User: A lysine on a helix near the C-terminus of my target, arsenate reductase from unclassified Xanthomonadales, is ringed by side chains of a nanobody.

Target: MRANDQPPVEMFGLEHCDTCKKARKWLATAGIAVRFSDYRQQPIAGEQLKAWGTELGWEALVNRSGTTWRNLLPQRQHPGTAAEYVLLVRENPSLLRRPILLVDGKVTLGFSHGLYEKLFA

Starting nanobody: QVQLVESGGGLVQAGGSLRLSCAASGSTFSIQGMGWYRQAPGKERELVAAIIGPGRINYADSVKGRFTISRDNAKNTVYLQMNSLKPEDTAVYYCNFDGILLDSGDDPVYDYWGKGTPVTVSS

Predicted complex (target, then binder):
């Protein structure tokens, strides 16, 4: 498969995340070039996080079911604004579900072989 | 657990129409991809139509202009309107969702498959 006619693809994630590594390998095998950004090293702009939270839903974007969330102070576990979610993600990057993939500015959250097959069909 | 329930298959004459539905039930999840696949006897399963993310839609070349995929996000339901059916559309049609389970704390996207609904197009 030829990748030169593909739209620009950006991925946000964590460099050592297994799911991000699998997604990058899938794209490489498919011949799709990707610009990868590690959001612990290069924090995502707050306005971008707010836009994704609105589009995807904060419950999808921010993992509120894991150990990191349970270890937050109780009052922090009830964010009432987008700004509070952005701060939590900045303080605790592992809360952000990943990878986040942009194709022609359209966001997709997570990775599976089936999801990417549908996306790049 | 998450279950996918297909409906709408059956026997139809060439040139006819069918509308397939697939509803997801069970745990709360965020749907990242929805699609229809089909498998004819002796052939490999193929993607027919998909909705990805907020609304990107892809179709197999063999069905473009005849089939329309749509969704109802409030009901976690995907539809396939199949018009101008041909005998070569005869297959078992499977719905497929890719989702994140919001209440499990898992990071991966999981694939969910229906049991399939047979479609037979007579000549």
């Amino acid at each position: 498969m030829r990748a030169n006619d593909q739209p620009p693809v950006e991925m946000f994630g964590l460099e050592h995340c297994d799911t991000c590594k699998k997604a990058r390998k899938w794209l490489a095998t498919a011949g799709i070039a990707v610009r990868f950004s590690d959001y612990r090293q290069q924090p995502i702009a707050g306005e971008q996080l707010k836009a994704w939270g609105t589009e995807l839903g904060w419950e999808a974007l921010v993992n509120r079911s894991g150990t990191t969330w349970r270890n937050l102070l109780p009052q922090r576990q009830h964010p009432g604004t987008a700004a509070e979610y952005v701060l939590l993600v900045r303080e605790n990057p592992s809360l952000l579900r990943r990878p986040i993939l942009l194709v022609d500015g359209k966001v997709t959250l997570g990775f599976s072989h089936g999801l990417y097959e549908k996306l790049f069909a | 657990q998450v279950q996918l329930v297909e409906s709408g298959g059956g026997l139809v004459q060439a040139g006819g129409s069918l509308r397939l539905s697939c509803a997801a039930s069970g745990s709360t999840f965020s749907i990242q991809g929805m699609g229809w696949y089909r498998q004819a006897p002796g052939k490999e399963r193929e993607l027919v139509a998909a909705i990805i993310g907020p609304g990107r839609i892809n179709y197999a070349d063999s069905v473009k202009g005849r089939f329309t995929i749509s969704r109802d996000n409030a009901k976690n339901t995907v539809y396939l309107q199949m018009n101008s059916l041909k005998p070569e559309d005869t297959a078992v049609y499977y719905c497929n969702f890719d989702g994140i389970l919001l209440d499990s704390g898992d990071d991966p996207v999981y694939d969910y498959w229906g049991k399939g609904t047979p479609v037979t197009v007579s000549s």

How do they meet?

Advisor: That is the target's Lys118, with positions numbered sequentially along each chain. The nanobody's Tyr37, Leu47, Ala50 and Ile52 surround it, Asn96 hydrogen-bonds to it, and Asp98 forms a salt bridge. CDR3 also reaches the target's loops around Asn63, Arg97 and Phe111. All structures and binding effects here come from scoring modelled interfaces, not from measurement.

User: What does G33A/P54Q do to the nanobody?

Advisor: It is predicted to strengthen binding. In CDR2, Pro54 only rests against the target's Glu55, whereas glutamine, with its donor amide, also hydrogen-bonds to it. Ala33 in CDR1 keeps glycine's faint contact with the target's Leu115 and adds one with Lys118. The nanobody's Tyr37 gains a hydrogen bond to Glu117. Either substitution could be responsible, and both carry forward in the new parent, the design that subsequent variants build on.

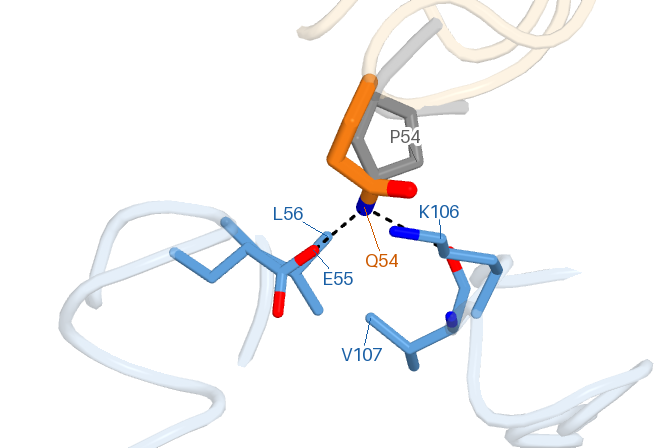
P54Q beside the target's Glu55, Leu56, Lys106 and Val107, with the old side chain gray, the new one orange and target residues blue. These views use one predicted model apiece and draw its polar contacts as dashes; the description keeps to bonds found in a majority of the models.

User: And S30T/D103K?

Advisor: This variant is a much poorer predicted binder. Thr30 in CDR1 sits more firmly against the target's Ala60 than serine does, and Lys103 in CDR3 grazes Ser65 just as aspartate does. The nanobody gains hydrogen bonds to the target's backbone, but its Gln32 loses contact with Leu115. Reversing a charge near the target's Arg97 might be unfavorable, though the contacts do not clearly explain so large a drop.

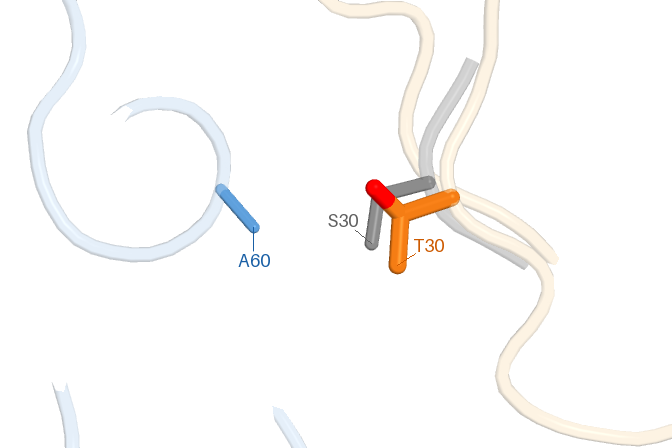
S30T beside the target's Ala60.

User: What about Q32I?

Advisor: Predicted binding is essentially unchanged, so the parent stays. Gln32 in CDR1 hydrogen-bonds to the backbone of the target's Leu109 and lies against Leu109 and Leu115. Isoleucine keeps only the Leu115 contact. A nonpolar side chain against that leucine may compensate for the missing bond.

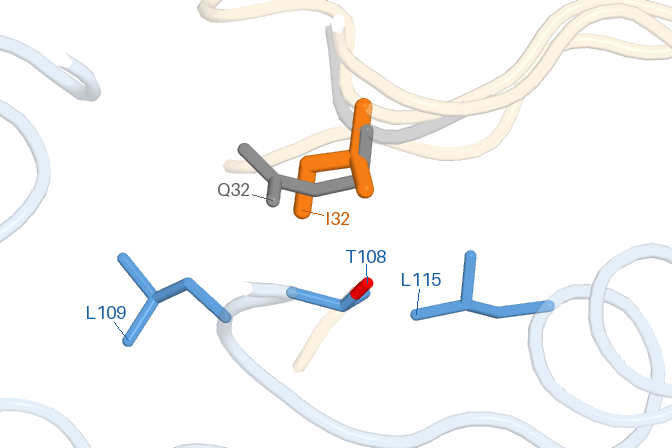
Q32I with the target's Thr108, Leu109 and Leu115.

User: How does Y110N fare?

Advisor: It is predicted to weaken binding and is not kept. Neither tyrosine nor asparagine at this CDR3 position touches the target consistently, so the contacts offer no explanation.

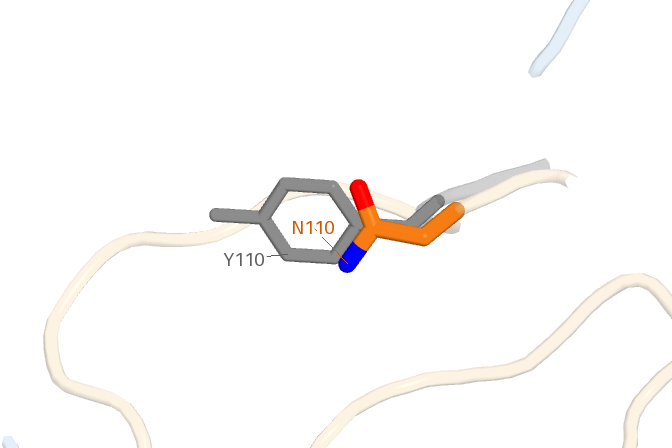
Y110N, with no target residue close enough to be drawn.

User: And the combination I52T/Y110N?

Advisor: The pair is predicted to bind more tightly and becomes the parent. Ile52 in CDR2 contacts the target's Lys118 and Leu119, while the smaller threonine keeps only Leu119. Nearby, the nanobody's Gln54 now meets the strand residues Lys106 and Val107, and its Arg56 meets Val103. Asn110 still has no lasting contact. Since Y110N alone is unfavorable, I52T is the likely source of the gain, perhaps by letting CDR2 settle against the strands.

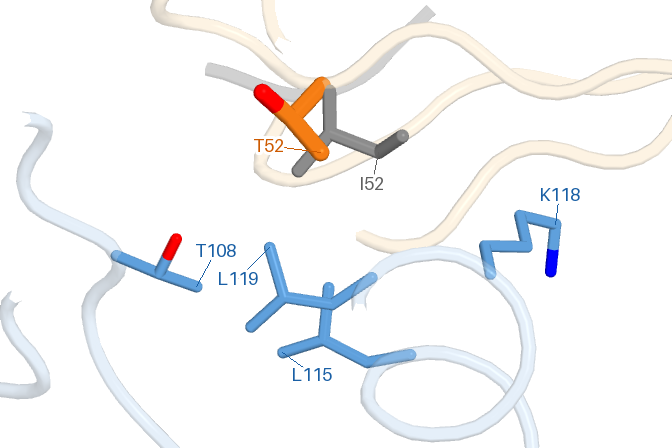
I52T with the target's Thr108, Leu115, Lys118 and Leu119.

User: What happens with S30T/G35P?

Advisor: It is far inferior by the score. The nanobody adopts a different pose: position 30 loses its light contact with the target's Ala60, and position 35, which brushes Lys118 as glycine, meets the target's Thr29 as proline. Proline lacks a backbone NH and may distort the strand beneath the binding face. S30T also appears in the earlier large drop, however, so it cannot be excluded.

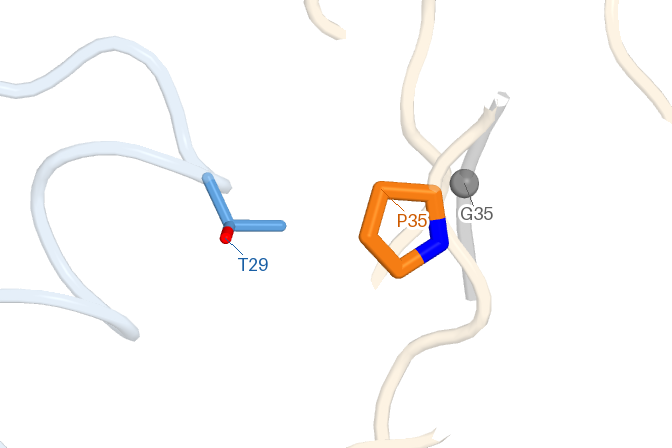
G35P with the target's Thr29, the old binder laid onto the new pose.

User: What does G99L do?

Advisor: It gives a better predicted binder and joins the parent. Neither glycine nor leucine at this CDR3 position has a stable target contact, and the nanobody's Asp107 actually loses its hydrogen bond to Asn63 and its salt bridge with Arg97. The contacts do not account for the gain. Replacing a flexible glycine may help the loop hold its shape.

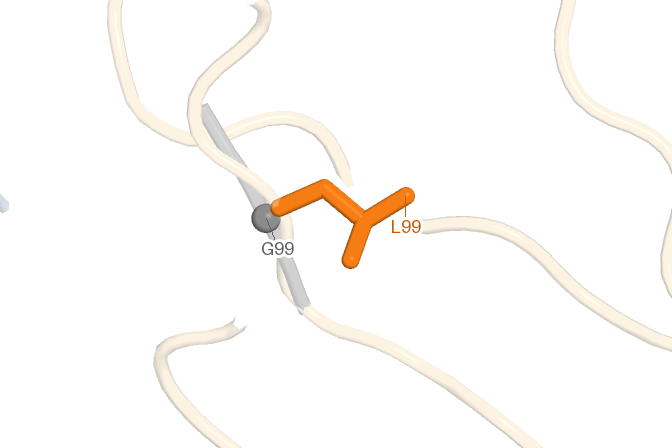
G99L, with no target residue near enough to be shown.

User: How about L102A/D106P?

Advisor: These CDR3 substitutions are predicted to weaken binding. Leu102 lies against the target's Glu59 and Ala60 and makes a backbone hydrogen bond to Ser65, whereas alanine only skims Ser65 and Arg97. Asp106 hydrogen-bonds to the target's Asn63, and proline makes no regular contact. Both remove interactions that plausibly anchor the loop, and their shares cannot be separated.

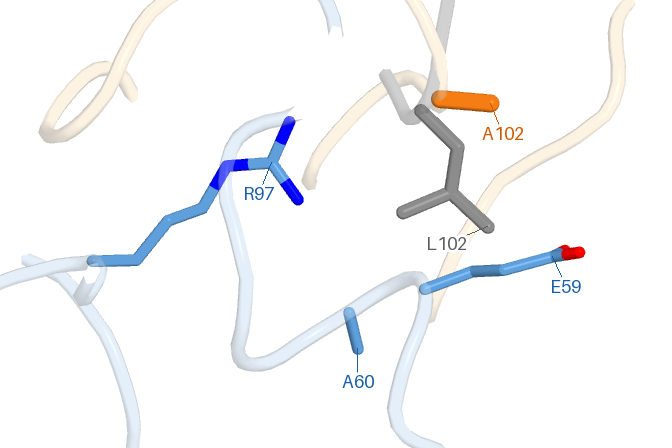
L102A with the target's Glu59, Ala60 and Arg97.

User: And G105L?

Advisor: It is level with the parent by the score and is not adopted. Gly105 in CDR3 makes a backbone hydrogen bond to the target's Asn63. Leucine trades that for glancing contacts with Ser65, Gly66 and Arg70, which suggests there is room here but no pocket to reward a larger side chain.

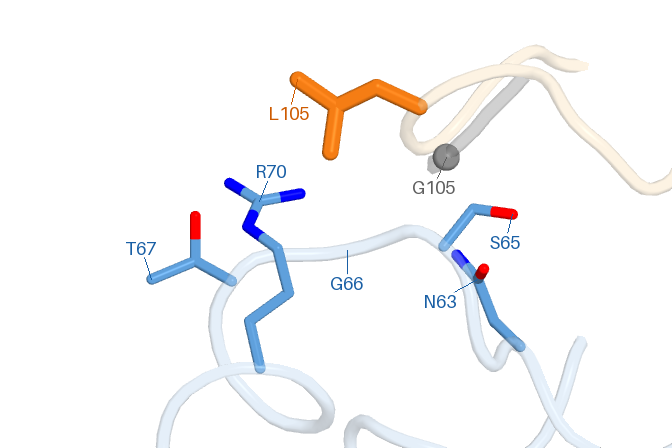
G105L near the target's Asn63, Ser65, Gly66, Thr67 and Arg70.

User: What comes of T52F/V109Y?

Advisor: The variant is predicted to bind much more weakly. It has no reliable modelled pose, so the new contacts are unknown. In the parent, Thr52 rests on the target's Leu119, and Val109 in CDR3 fits against Gly110, Phe111, Ser112 and Leu115. Aromatic rings may be too large for one or both spaces.

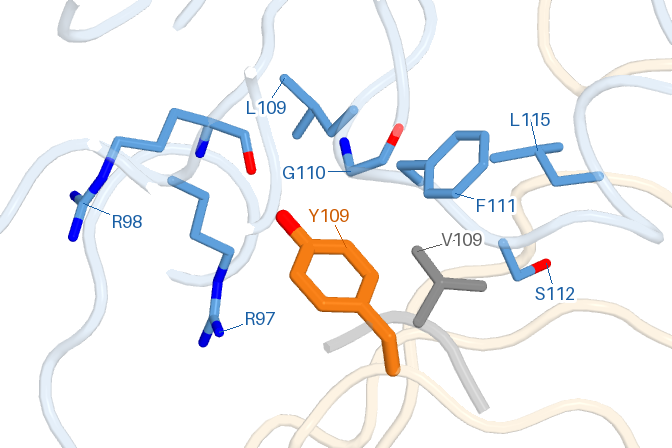
V109Y with the target's Arg97, Arg98, Leu109 to Ser112 and Leu115, the variant laid onto the parent's pose.

User: What about I100L?

Advisor: Predicted binding holds about steady, and isoleucine stays. Both isomers at this CDR3 position contact the target's Arg97 and Leu109. The nanobody's Asp107 gains a salt bridge with Arg98, and its Val109 exchanges packing against Phe111 for a hydrogen bond between their backbones. This patch seems to accept either aliphatic shape.

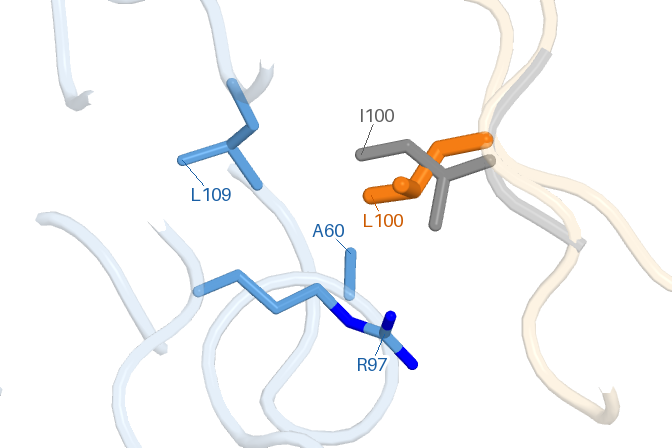
I100L with the target's Ala60, Arg97 and Leu109.

User: And A50D, next to the lysine?

Advisor: It is predicted to weaken binding sharply. Aspartate at this CDR2 position touches the target's Lys118, as alanine does, but forms no salt bridge. The framework's Tyr37 and Leu47 lose contact with the lysine, and Tyr37 loses its hydrogen bond to Glu117. New contacts from Thr52 to Lys118 and from Arg56 to the Ala121 backbone do not compensate. A carboxylate probably disrupts the nonpolar lining around the lysine's hydrocarbon stem, while Asp98 already pairs with its charge.

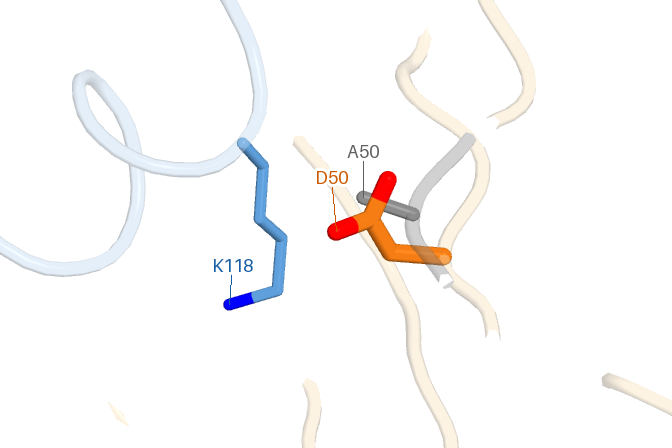
A50D beside the target's Lys118.

User: How does Q32P/D103G compare?

Advisor: It is a far poorer predicted binder. Pro32 loses glutamine's contacts with the target's Leu109 and Leu115, and Gly103 loses aspartate's slight contact with Ser65. The pose shifts, parting the nanobody's Tyr37 from Lys118, Arg56 from Leu119 and Val109 from Leu115. Since isoleucine is tolerated at position 32, the lost hydrogen bond alone is an unlikely cause. Proline may bend CDR1, or Asp103 may matter more than its contacts suggest.

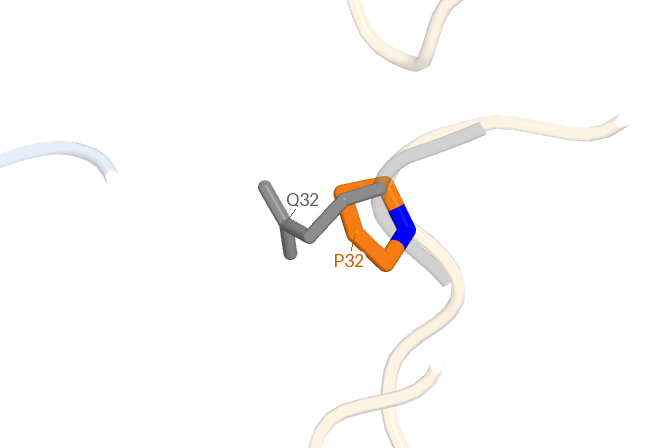
Q32P, the old binder laid onto the new pose, with no target residue close enough to be drawn.

User: What does S104I change?

Advisor: It leaves predicted binding about the same, so serine remains. Ser104 in CDR3 grazes the target's Ser65, and isoleucine adds only light contacts with Asn63 and Arg97. These polar neighbors probably offer a hydrophobic side chain little burial.

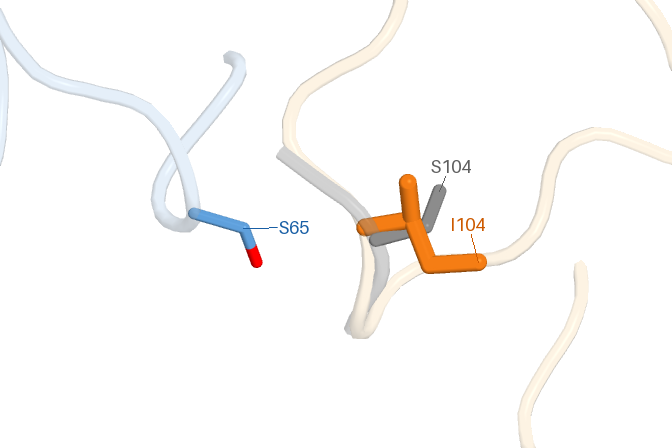
S104I beside the target's Ser65.

User: And Q32V/Q54P?

Advisor: This pair is inferior by the score. Val32 keeps the target's Leu115 but loses Leu109, including the backbone hydrogen bond. Pro54 contacts Glu55 and Lys106, where glutamine contacts Lys106 and Val107. The nanobody's Arg56 lets go of Leu119 and its Ala33 leaves Lys118, although Thr52 gains Lys118 and Asp98 bonds to Ser112. Valine's contacts resemble those of the neutral Q32I, which points toward the proline without proving it.

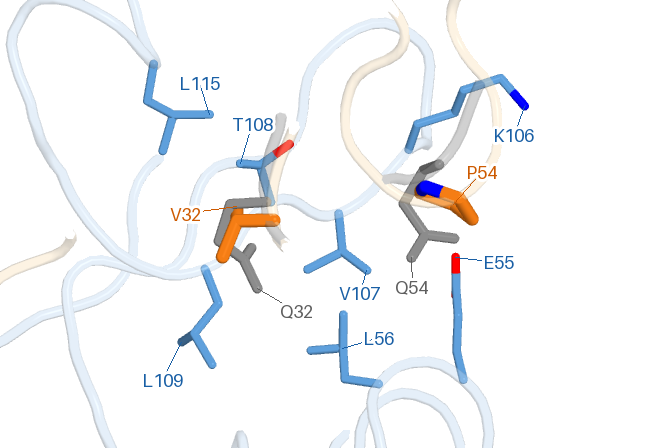
Q32V/Q54P with the target's Glu55, Lys106, Val107, Leu109 and Leu115 among the residues drawn.

User: What about D98F?

Advisor: It is predicted to bind more weakly. Asp98 in CDR3 touches the target's Leu115 and forms the salt bridge with Lys118. Phenylalanine lies against Gly114, Leu115 and Lys118 but cannot pair with the charge. The nanobody also loses Arg56's packing and Asn58's backbone bond at Leu119, and Leu102's contact with Ala60. The added nonpolar surface apparently does not repay these losses.

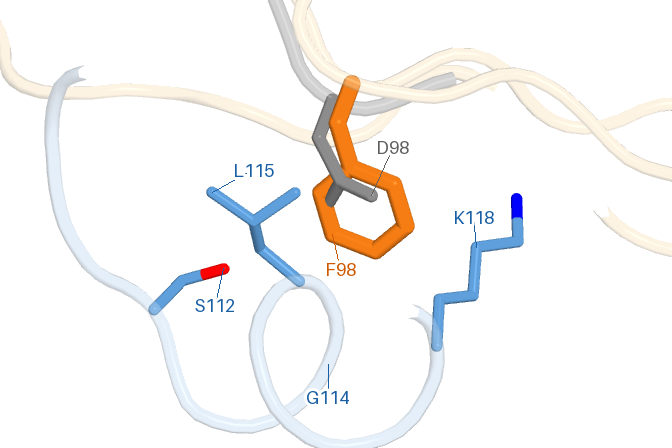
D98F with the target's Ser112, Gly114, Leu115 and Lys118.

User: Which design is best overall?

Advisor: The parent carrying G33A/I52T/P54Q/G99L/Y110N. It is a far better predicted binder than the start, with a confidently modelled interface.

Final nanobody: QVQLVESGGGLVQAGGSLRLSCAASGSTFSIQAMGWYRQAPGKERELVAAITGQGRINYADSVKGRFTISRDNAKNTVYLQMNSLKPEDTAVYYCNFDLILLDSGDDPVNDYWGKGTPVTVSS

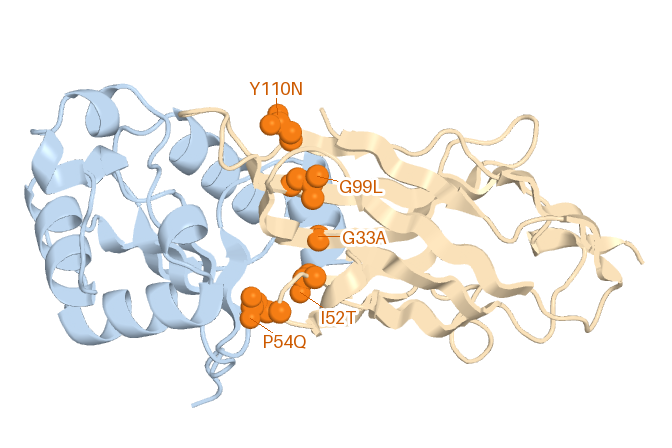
The whole final complex, target pale blue and nanobody pale orange, with side chains that differ from the start as orange spheres.

User: What does this target want from a binder?

Advisor: The predictions favor enclosing the target's Lys118, with the nanobody's Ala33, Tyr37, Leu47 and a small, uncharged Ala50 around it, and Asn96 and Asp98 as polar partners. Tyr37 also bonds to Glu117, and Asn58 to the backbone of Lys118 and Leu119. In CDR2, they favor a compact Thr52 against Leu119, with Gln54 and Arg56 reaching the target's strands.

In CDR3, the favored design has leucine rather than glycine at 99, isoleucine or leucine at 100 against the target's Leu109, Leu102 against Glu59 and Ala60, Asp106 bonded to Asn63, and a compact Val109 beside Leu115. Position 32 accepts glutamine or isoleucine, while extra hydrophobic bulk at 104 or 105 brings no predicted gain.

The clearest things to avoid are aspartate at 50 and an aromatic replacement for Asp98. On the weaker evidence of paired substitutions, the predictions also disfavor prolines in the binding face, aromatic rings at 52 and 109, threonine at 30, shortening Leu102 and replacing Asp103.